# ABM domain-containing protein (Rhodobacterales): nanobody interface notes

This site poses a mixed chemical problem. The target's helices offer a greasy patch (C18, A21, A25, F28, M86) hemmed in by polar and charged residues: E17, D24, E36, K77, N78, D81 and S82. A binder has to bury hydrophobic side chains in the middle while satisfying hydrogen bonds and charges around them.

The target is an ABM domain-containing protein from Rhodobacterales, and the binder is a nanobody (VHH). Nothing here was measured in a lab: the structures are computed, and each effect was judged by how favorably a structure prediction model rated the interface. Numbering is sequential along each chain.

Target sequence: MSDAMHGNLFAINIRPECRQAFLDASIFEAQSVVSEELGVFQFQVMVDAADPNRFYFYEVFRDEAAVQAHRDTSAFKNWWDSIQPMLESEIEIIANMRTVFPSAKGFEIQKPGLLQW

Starting nanobody: EVQLVESGGGVVQPGGSLRLSCAASGSISSINFLAWYRQAPGKQRELVALISSRFPGLSADSVKGRFTISRVNAKDTVYLQMNSLRPEDTALYYCYMLRIRGGNAAQYWGQGTLVTVSS

The predicted pose of the binder on its target:
Amino acid sequence: MSDAMHGNLFAINIRPECRQAFLDASIFEAQSVVSEELGVFQFQVMVDAADPNRFYFYEVFRDEAAVQAHRDTSAFKNWWDSIQPMLESEIEIIANMRTVFPSAKGFEIQKPGLLQW
Amino acid sequence: EVQLVESGGGVVQPGGSLRLSCAASGSISSINFLAWYRQAPGKQRELVALISSRFPGLSADSVKGRFTISRVNAKDTVYLQMNSLRPEDTALYYCYMLRIRGGNAAQYWGQGTLVTVSS
């Protein structure tokens, strides 16, 4: 319980003509999350390998309070408002998860220097 | 059909300030994605600030604390206040609007206004 973090995975289908605007807005959101939210351990924006208009958000938060703090940020609220007209369909919540590995302490030391290979 | 016209660019010394304006030919009050982009010579165009309809705007990390986007819906105008300008801010600055009408999305770009930061 005390070591388990909160994981979220959701998918967003975007109108093709909005793809670049969606990417730009989502990168802004992700950069703000990484730089300003201490309770966020991972925040990844990924595009489906086959469908260039389907994006996945994989997020790992310290706890539920960190999830709520994220949703209360100006950056999240701006992003949420900005993307609504871009949606091809309703946002799909794929999974809400709890971490099993690594532990909260282990995130910092898991494969340090990964980008040095 | 909407036209975007930027103004306020010019030559300024490092550390100076400029305020860019983007006048829209139609209402922006319902527009949820308004932005400023820039493109420096030989570089890719990058988003520098964005603003939705209900919340204060956000700026890119590279200009955070120096550039502020704002909008005045009554004037159908978007602004970019640029403070503490640096030579690397030299670029052509573009206003951008994403508009949804009748289920269709349309993108609008201005022609750009040049900002040169040099001593």

In the starting model, F33 (CDR1), L50 and L58 (CDR2) and L98 (CDR3) covered the greasy patch. S52 and R54 (CDR2) addressed N78 and D81, and A105 and Q107 (CDR3) met E17. This design was the first incumbent. Each candidate below carried its swaps on the incumbent of the moment.

## L50→I/L58→I

The candidate with L50→I/L58→I was predicted to destabilize the complex strongly, so the incumbent stayed. L50 had packed against the target's A25 and F28, and L58 against F28, A75 and N78. Both isoleucines kept only F28, and A105 lost its backbone H-bond to E17. Isoleucine is as greasy as leucine but branches closer to the backbone, so a poorer fit of shape is a plausible cause.

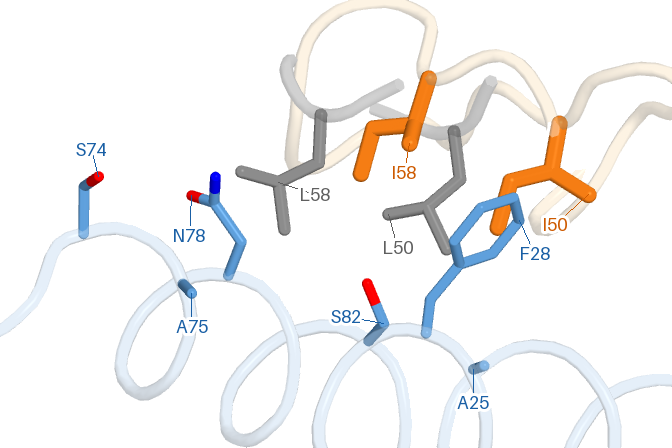
L50→I/L58→I in close-up, with the old side chains gray, the new ones orange and target residues including A25, F28, A75 and N78 blue. The close-ups each come from a single predicted structure, whose polar contacts are dashed; only those that persist from model to model count as bonds in the text.

## F33→L/A105→T

Pairing F33→L with A105→T was expected to hurt, and the incumbent was kept. F33 had packed on the target's A21, A25 and M86; L33 made only marginal contact with S82. T105 used its side chain to H-bond R15 and E17, but the backbone bond from A105 to E17 was gone. The smaller, non-aromatic leucine probably left the greasy patch less covered, though the pair doesn't isolate either swap.

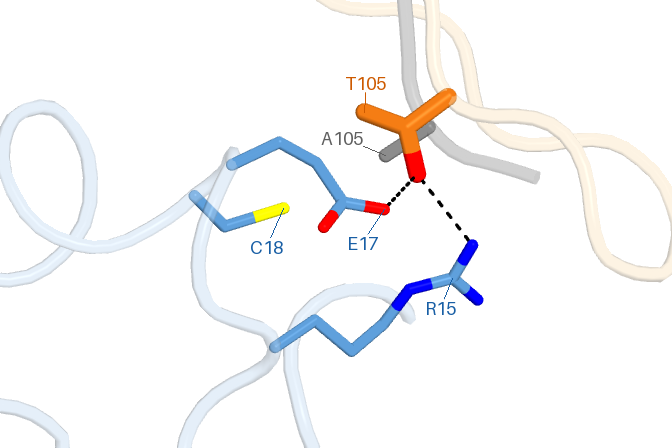
A105→T beside the target's R15, E17 and C18.

## R54→G/Q107→E

R54→G/Q107→E had a predicted effect close to neutral, and the incumbent was retained. R54 had formed a salt bridge with the target's D81; G54 offered a backbone H-bond to the same residue instead. Q107 had used its side chain to H-bond the backbone of E17, while E107 hardly met it. The new backbone bond may have made up for some of the lost charge pairing.

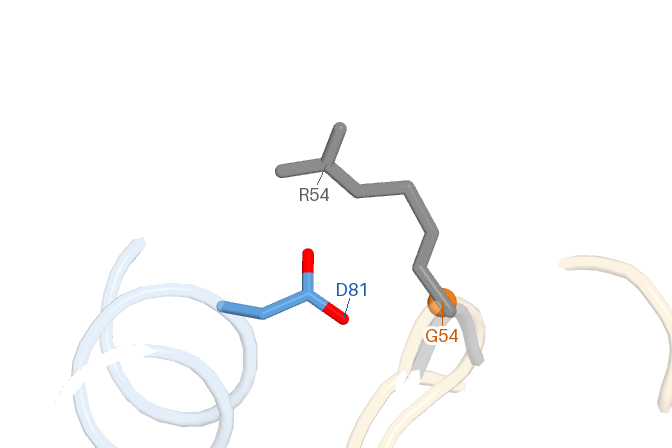
R54→G next to D81 of the target.

## S52→D/R54→M

With S52→D/R54→M, the candidate underperformed the incumbent in silico by a wide margin and was dropped. S52 had H-bonded the target's N78 through both backbone and side chain, and R54 had paired with D81. The model gave no dependable placement for the new binder, so there are no new contacts to compare. A likely problem is charge: the swaps added a negative group and removed a positive one near the negative D81.

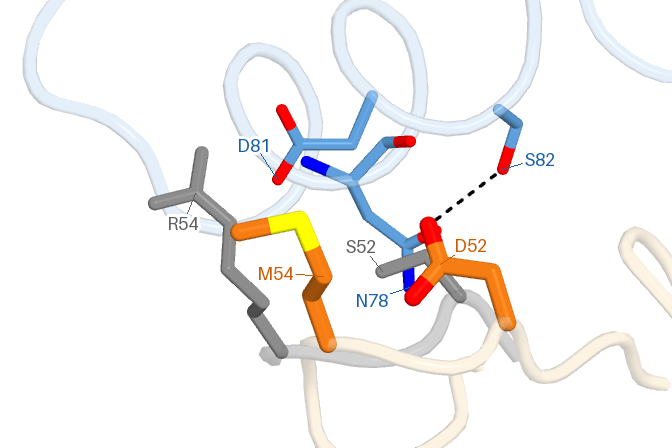
S52→D/R54→M, with the target's N78, D81 and S82.

## N32→Q/L50→M

The swaps N32→Q/L50→M were predicted to stabilize the complex, and this candidate became the incumbent. N32 had made just a backbone H-bond to the target's S82. Q32 kept it, added side-chain H-bonds to D81 and its backbone, and packed on P85. M50 held A25 and F28 and also reached N78. Glutamine's extra length may have helped it reach D81, but the two swaps were not tested apart.

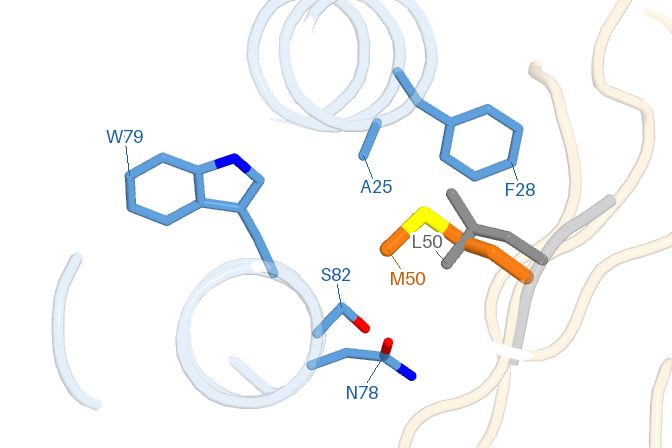
L50→M among the target's A25, F28, N78, W79 and S82.

## S59→G/Y96→K

For S59→G/Y96→K the predicted effect was negative, leaving the incumbent in place. Residue 59 sat at the edge of the target's F28 before and after. Y96 had packed on A21, which K96 scarcely met, and F33 lost its packing on A25. A charged lysine is a poor match for a small greasy alanine, which may account for part of the drop.

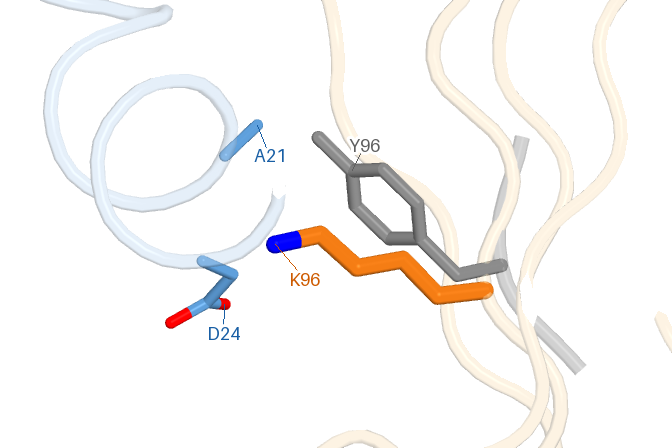
Y96→K near A21 and D24 of the target.

## L58→N/N104→R

The L58→N/N104→R candidate outperformed the incumbent in silico and replaced it. L58 had packed on the target's F28, A75 and N78. N58 still packed on F28 and A75, and its side chain now H-bonded S74 and N78. Residue 104 stayed at the fringe of R15 throughout. Asparagine's polar amide seems suited to this mixed spot, though N104→R came along with it.

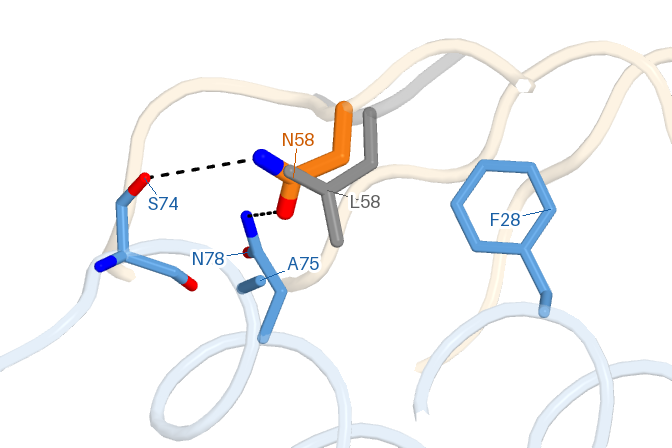
L58→N with the target's F28, S74, A75 and N78.

## F33→N/M50→T

Combining F33→N with M50→T was expected to hurt badly, and the incumbent stood. F33 had packed on the target's A25, S82 and M86. N33 held on to S82, with a side-chain H-bond to its backbone, but left A25 and M86. T50 kept F28 and lost A25. Both newcomers are smaller and more polar, which probably uncovered the greasy patch.

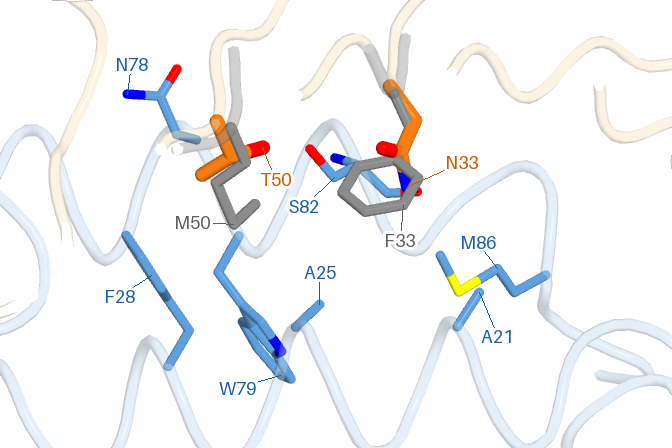
F33→N/M50→T against target residues including A21, A25, F28, S82 and M86.

## S52→D/S59→T

S52→D/S59→T was predicted to destabilize the complex severely, so nothing was carried forward. S52 had H-bonded the target's N78 and packed on N78 and D81. D52 lost those contacts and sat close to D81, negative beside negative. Q32 also lost its H-bonds to D81 and S82. Residue 59 remained marginal, so charge repulsion at position 52 is the likelier cause.

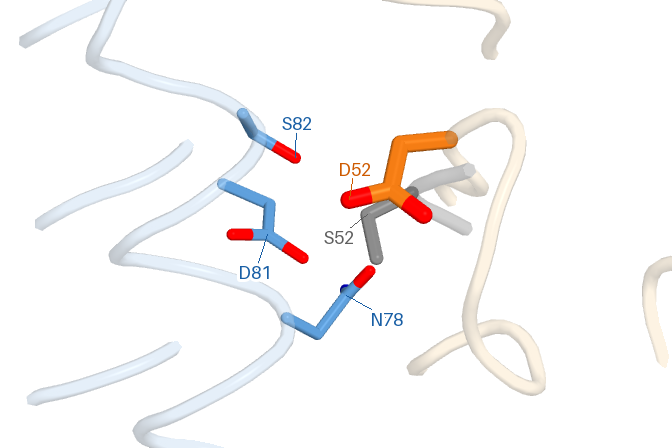
S52→D beside N78, D81 and S82 of the target.

## F33→W/S52→H

The predicted effect of F33→W/S52→H was strongly negative, and the incumbent was unchanged. F33 had packed on the target's A25, S82 and M86, and S52 had bonded to N78. The model could not settle on a trustworthy placement, so the new contacts are unknown. Both replacements are larger than the originals, and crowding is a reasonable guess.

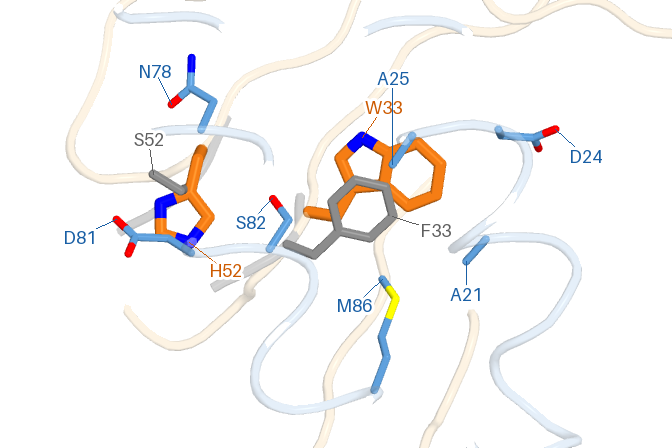
F33→W/S52→H, with target residues including A21, A25, N78, D81 and M86.

## I100→V/Q107→S

I100→V/Q107→S was expected to help, and the candidate became the new incumbent. V100 packed on the target's P85 just as I100 had. Q107 had used its side chain to H-bond the backbone of E17, whereas S107 made no lasting contact. The listed contacts don't explain the gain; they suggest only that the bond from Q107 could be spared.

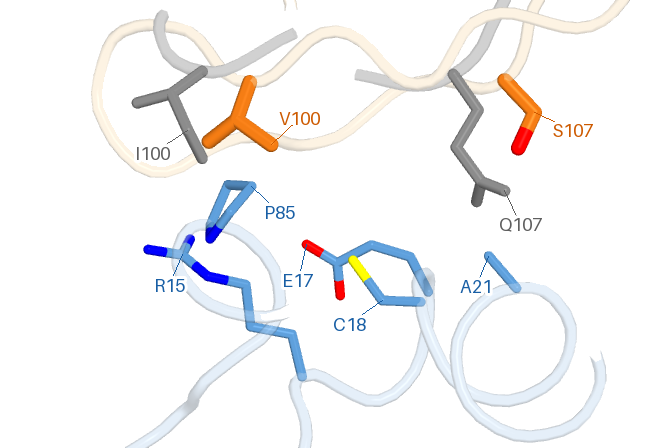
I100→V/Q107→S near the target's R15, E17, C18, A21 and P85.

## F33→S/S53→T

In silico, the F33→S/S53→T candidate underperformed, and the incumbent was kept. F33 had packed on the target's A21, A25, S82 and M86; S33 touched only S82. S53 had H-bonded D81, while T53 merely sat nearby. Q32 also let go of D81 and P85. Serine is too small and polar to replace phenylalanine's greasy surface, a likely contributor here.

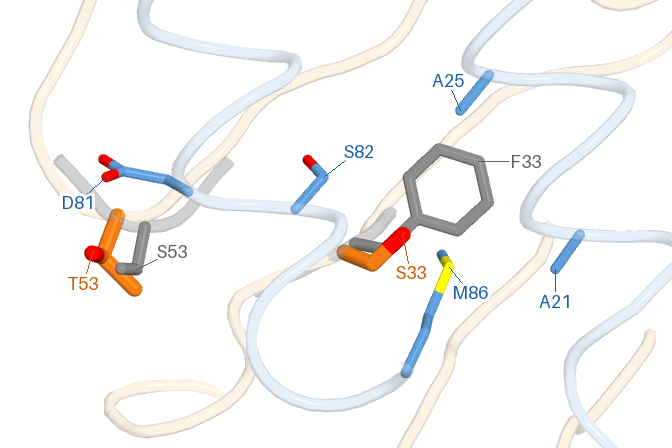
F33→S/S53→T with the target's A21, A25, D81, S82 and M86.

## S52→K/R54→H

S52→K/R54→H was predicted to weaken the complex greatly, and the incumbent remained. S52 had bonded to the target's N78 and D81, and R54 had formed a salt bridge with D81. In the new model the binder shifted: K52 packed on A25 and S82, H54 found no stable partner, and Q32 lost its H-bonds. Lysine's positive charge could in principle suit D81, so its length, in a place held by small serine, is the likelier trouble.

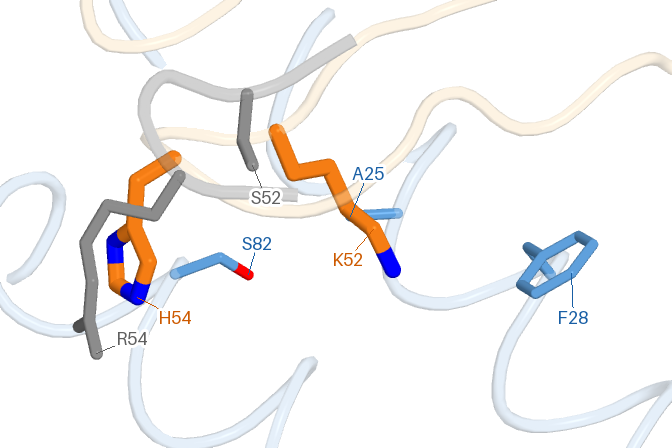
S52→K/R54→H, with the old binder laid onto the new pose near the target's A25, F28 and S82.

## I51→Y/S52→T

A large predicted loss followed from I51→Y/S52→T, and the incumbent was not replaced. I51 had only grazed the target's N78, and Y51 made no steady contact. T52 kept its side-chain H-bond to N78 but lost the backbone one, along with its contacts to D81. Q32 and S53 lost H-bonds too. Tyrosine's added bulk may have disturbed its neighbors, though T52 could equally be involved.

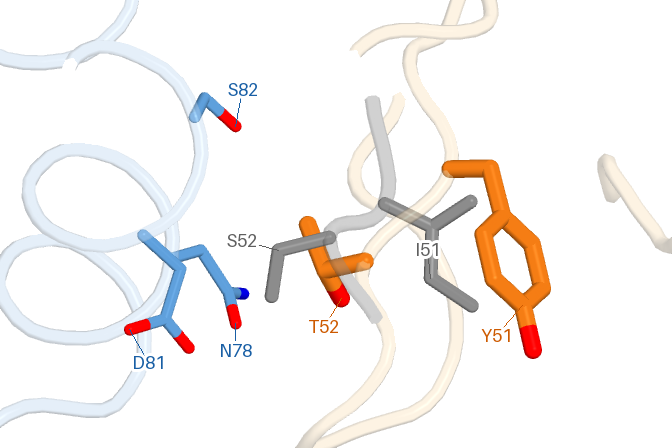
I51→Y/S52→T beside N78, D81 and S82 of the target.

## Q32→E/P56→L

Q32→E/P56→L was predicted to leave the complex about as stable as before, so the incumbent stayed. Q32 had H-bonded the backbone of the target's D81 with its side chain. E32 lost that bond and placed a negative charge near D81, yet kept its backbone H-bond to S82. L56 added packing on K77 and N78, while S52 let go of N78. The extra greasy contact may have offset the losses.

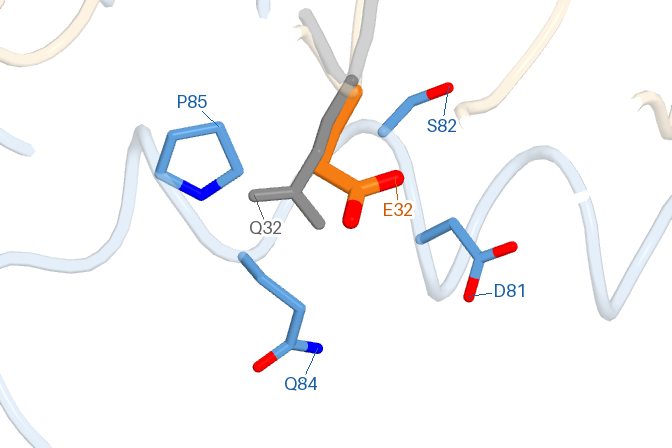
Q32→E near the target's D81, S82, Q84 and P85.

## Q32→N/N58→G

The candidate with Q32→N/N58→G came out level with the incumbent in silico and was not adopted. N32 preserved the side-chain H-bond to the backbone of the target's D81, the backbone H-bond to S82 and the packing on P85. G58 gave up the H-bonds to S74 and N78 and nearly all contact with F28. Asparagine carries the same amide as glutamine, which may be why it served. The contacts of N58 looked less essential than they had seemed.

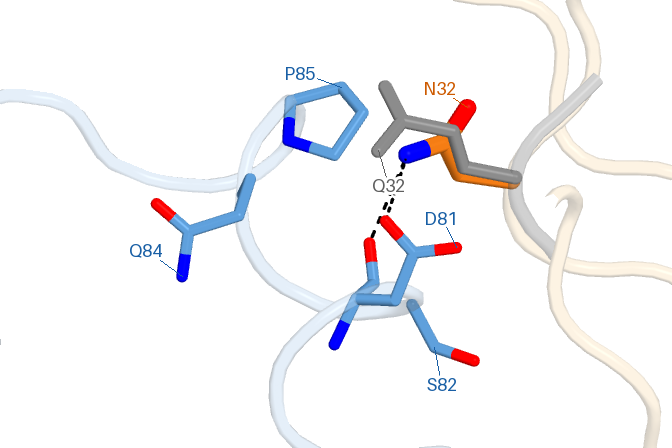
Q32→N with D81, S82, Q84 and P85 of the target.

## F55→R/G57→Q

F55→R/G57→Q was predicted to destabilize the complex heavily, and the incumbent held. F55 had packed on the target's K77 and D81. R55 kept both contacts and even gained a salt bridge with D81, so its own contacts don't explain the fall. Elsewhere, Q32 lost its H-bonds to D81 and S82, and F33 left A21. Glutamine is much bulkier than glycine, so G57→Q may have strained the loop.

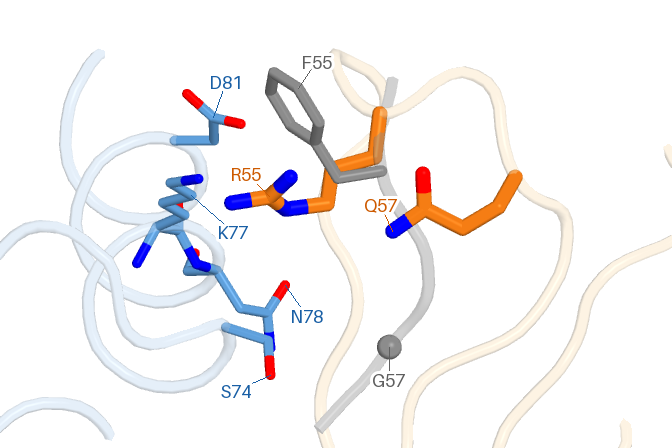
F55→R/G57→Q, with the old binder laid onto the new pose beside the target's S74, K77, N78 and D81.

## The overall best design

The best design was the I100→V/Q107→S candidate, which also carried N32→Q/L50→M and L58→N/N104→R. It was predicted to be far better than the start.

Final nanobody: EVQLVESGGGVVQPGGSLRLSCAASGSISSIQFLAWYRQAPGKQRELVAMISSRFPGNSADSVKGRFTISRVNAKDTVYLQMNSLRPEDTALYYCYMLRVRGGRAASYWGQGTLVTVSS

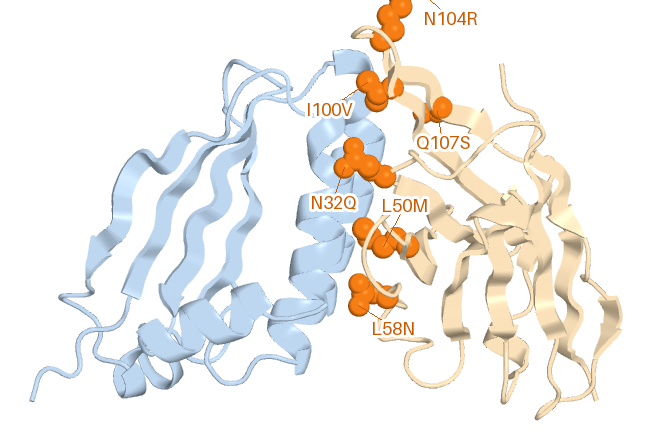
The whole final complex, with the target pale blue, the binder pale orange and the side chains that differ from the start shown as orange spheres.

## What this target wants from a binder

The predictions favor a large aromatic at position 33, where phenylalanine covers the target's A21, A25 and M86. Leucine, asparagine, serine and tryptophan all came out worse there, though each arrived with a second swap. Position 50 favors a long, flexible greasy side chain against A25 and F28: methionine was in a winning pair, isoleucine and threonine in losing ones.

Position 52 favors small serine, close to N78 and D81. Aspartate, histidine, lysine and threonine all sat in candidates with large predicted losses. Aspartate is the clearest one to avoid, since D81 is already negative. At position 32, an amide that can reach D81 while the backbone bonds to S82 looks suitable, but glutamate was tolerated alongside P56→L.

Other positions are less settled. R54 pairs with D81, yet glycine cost little there. N58 offers polar contacts to S74 and N78, yet glycine matched it when paired with Q32→N. The side-chain bond from Q107 to E17 appears dispensable. Y37, L47, K64 and L98 also hold the modelled interface, meeting D24, F28, E36 and the C18/M86 patch, but they were never varied. The safest reading is to keep the greasy center filled, keep position 52 small, and avoid adding negative charge beside D81.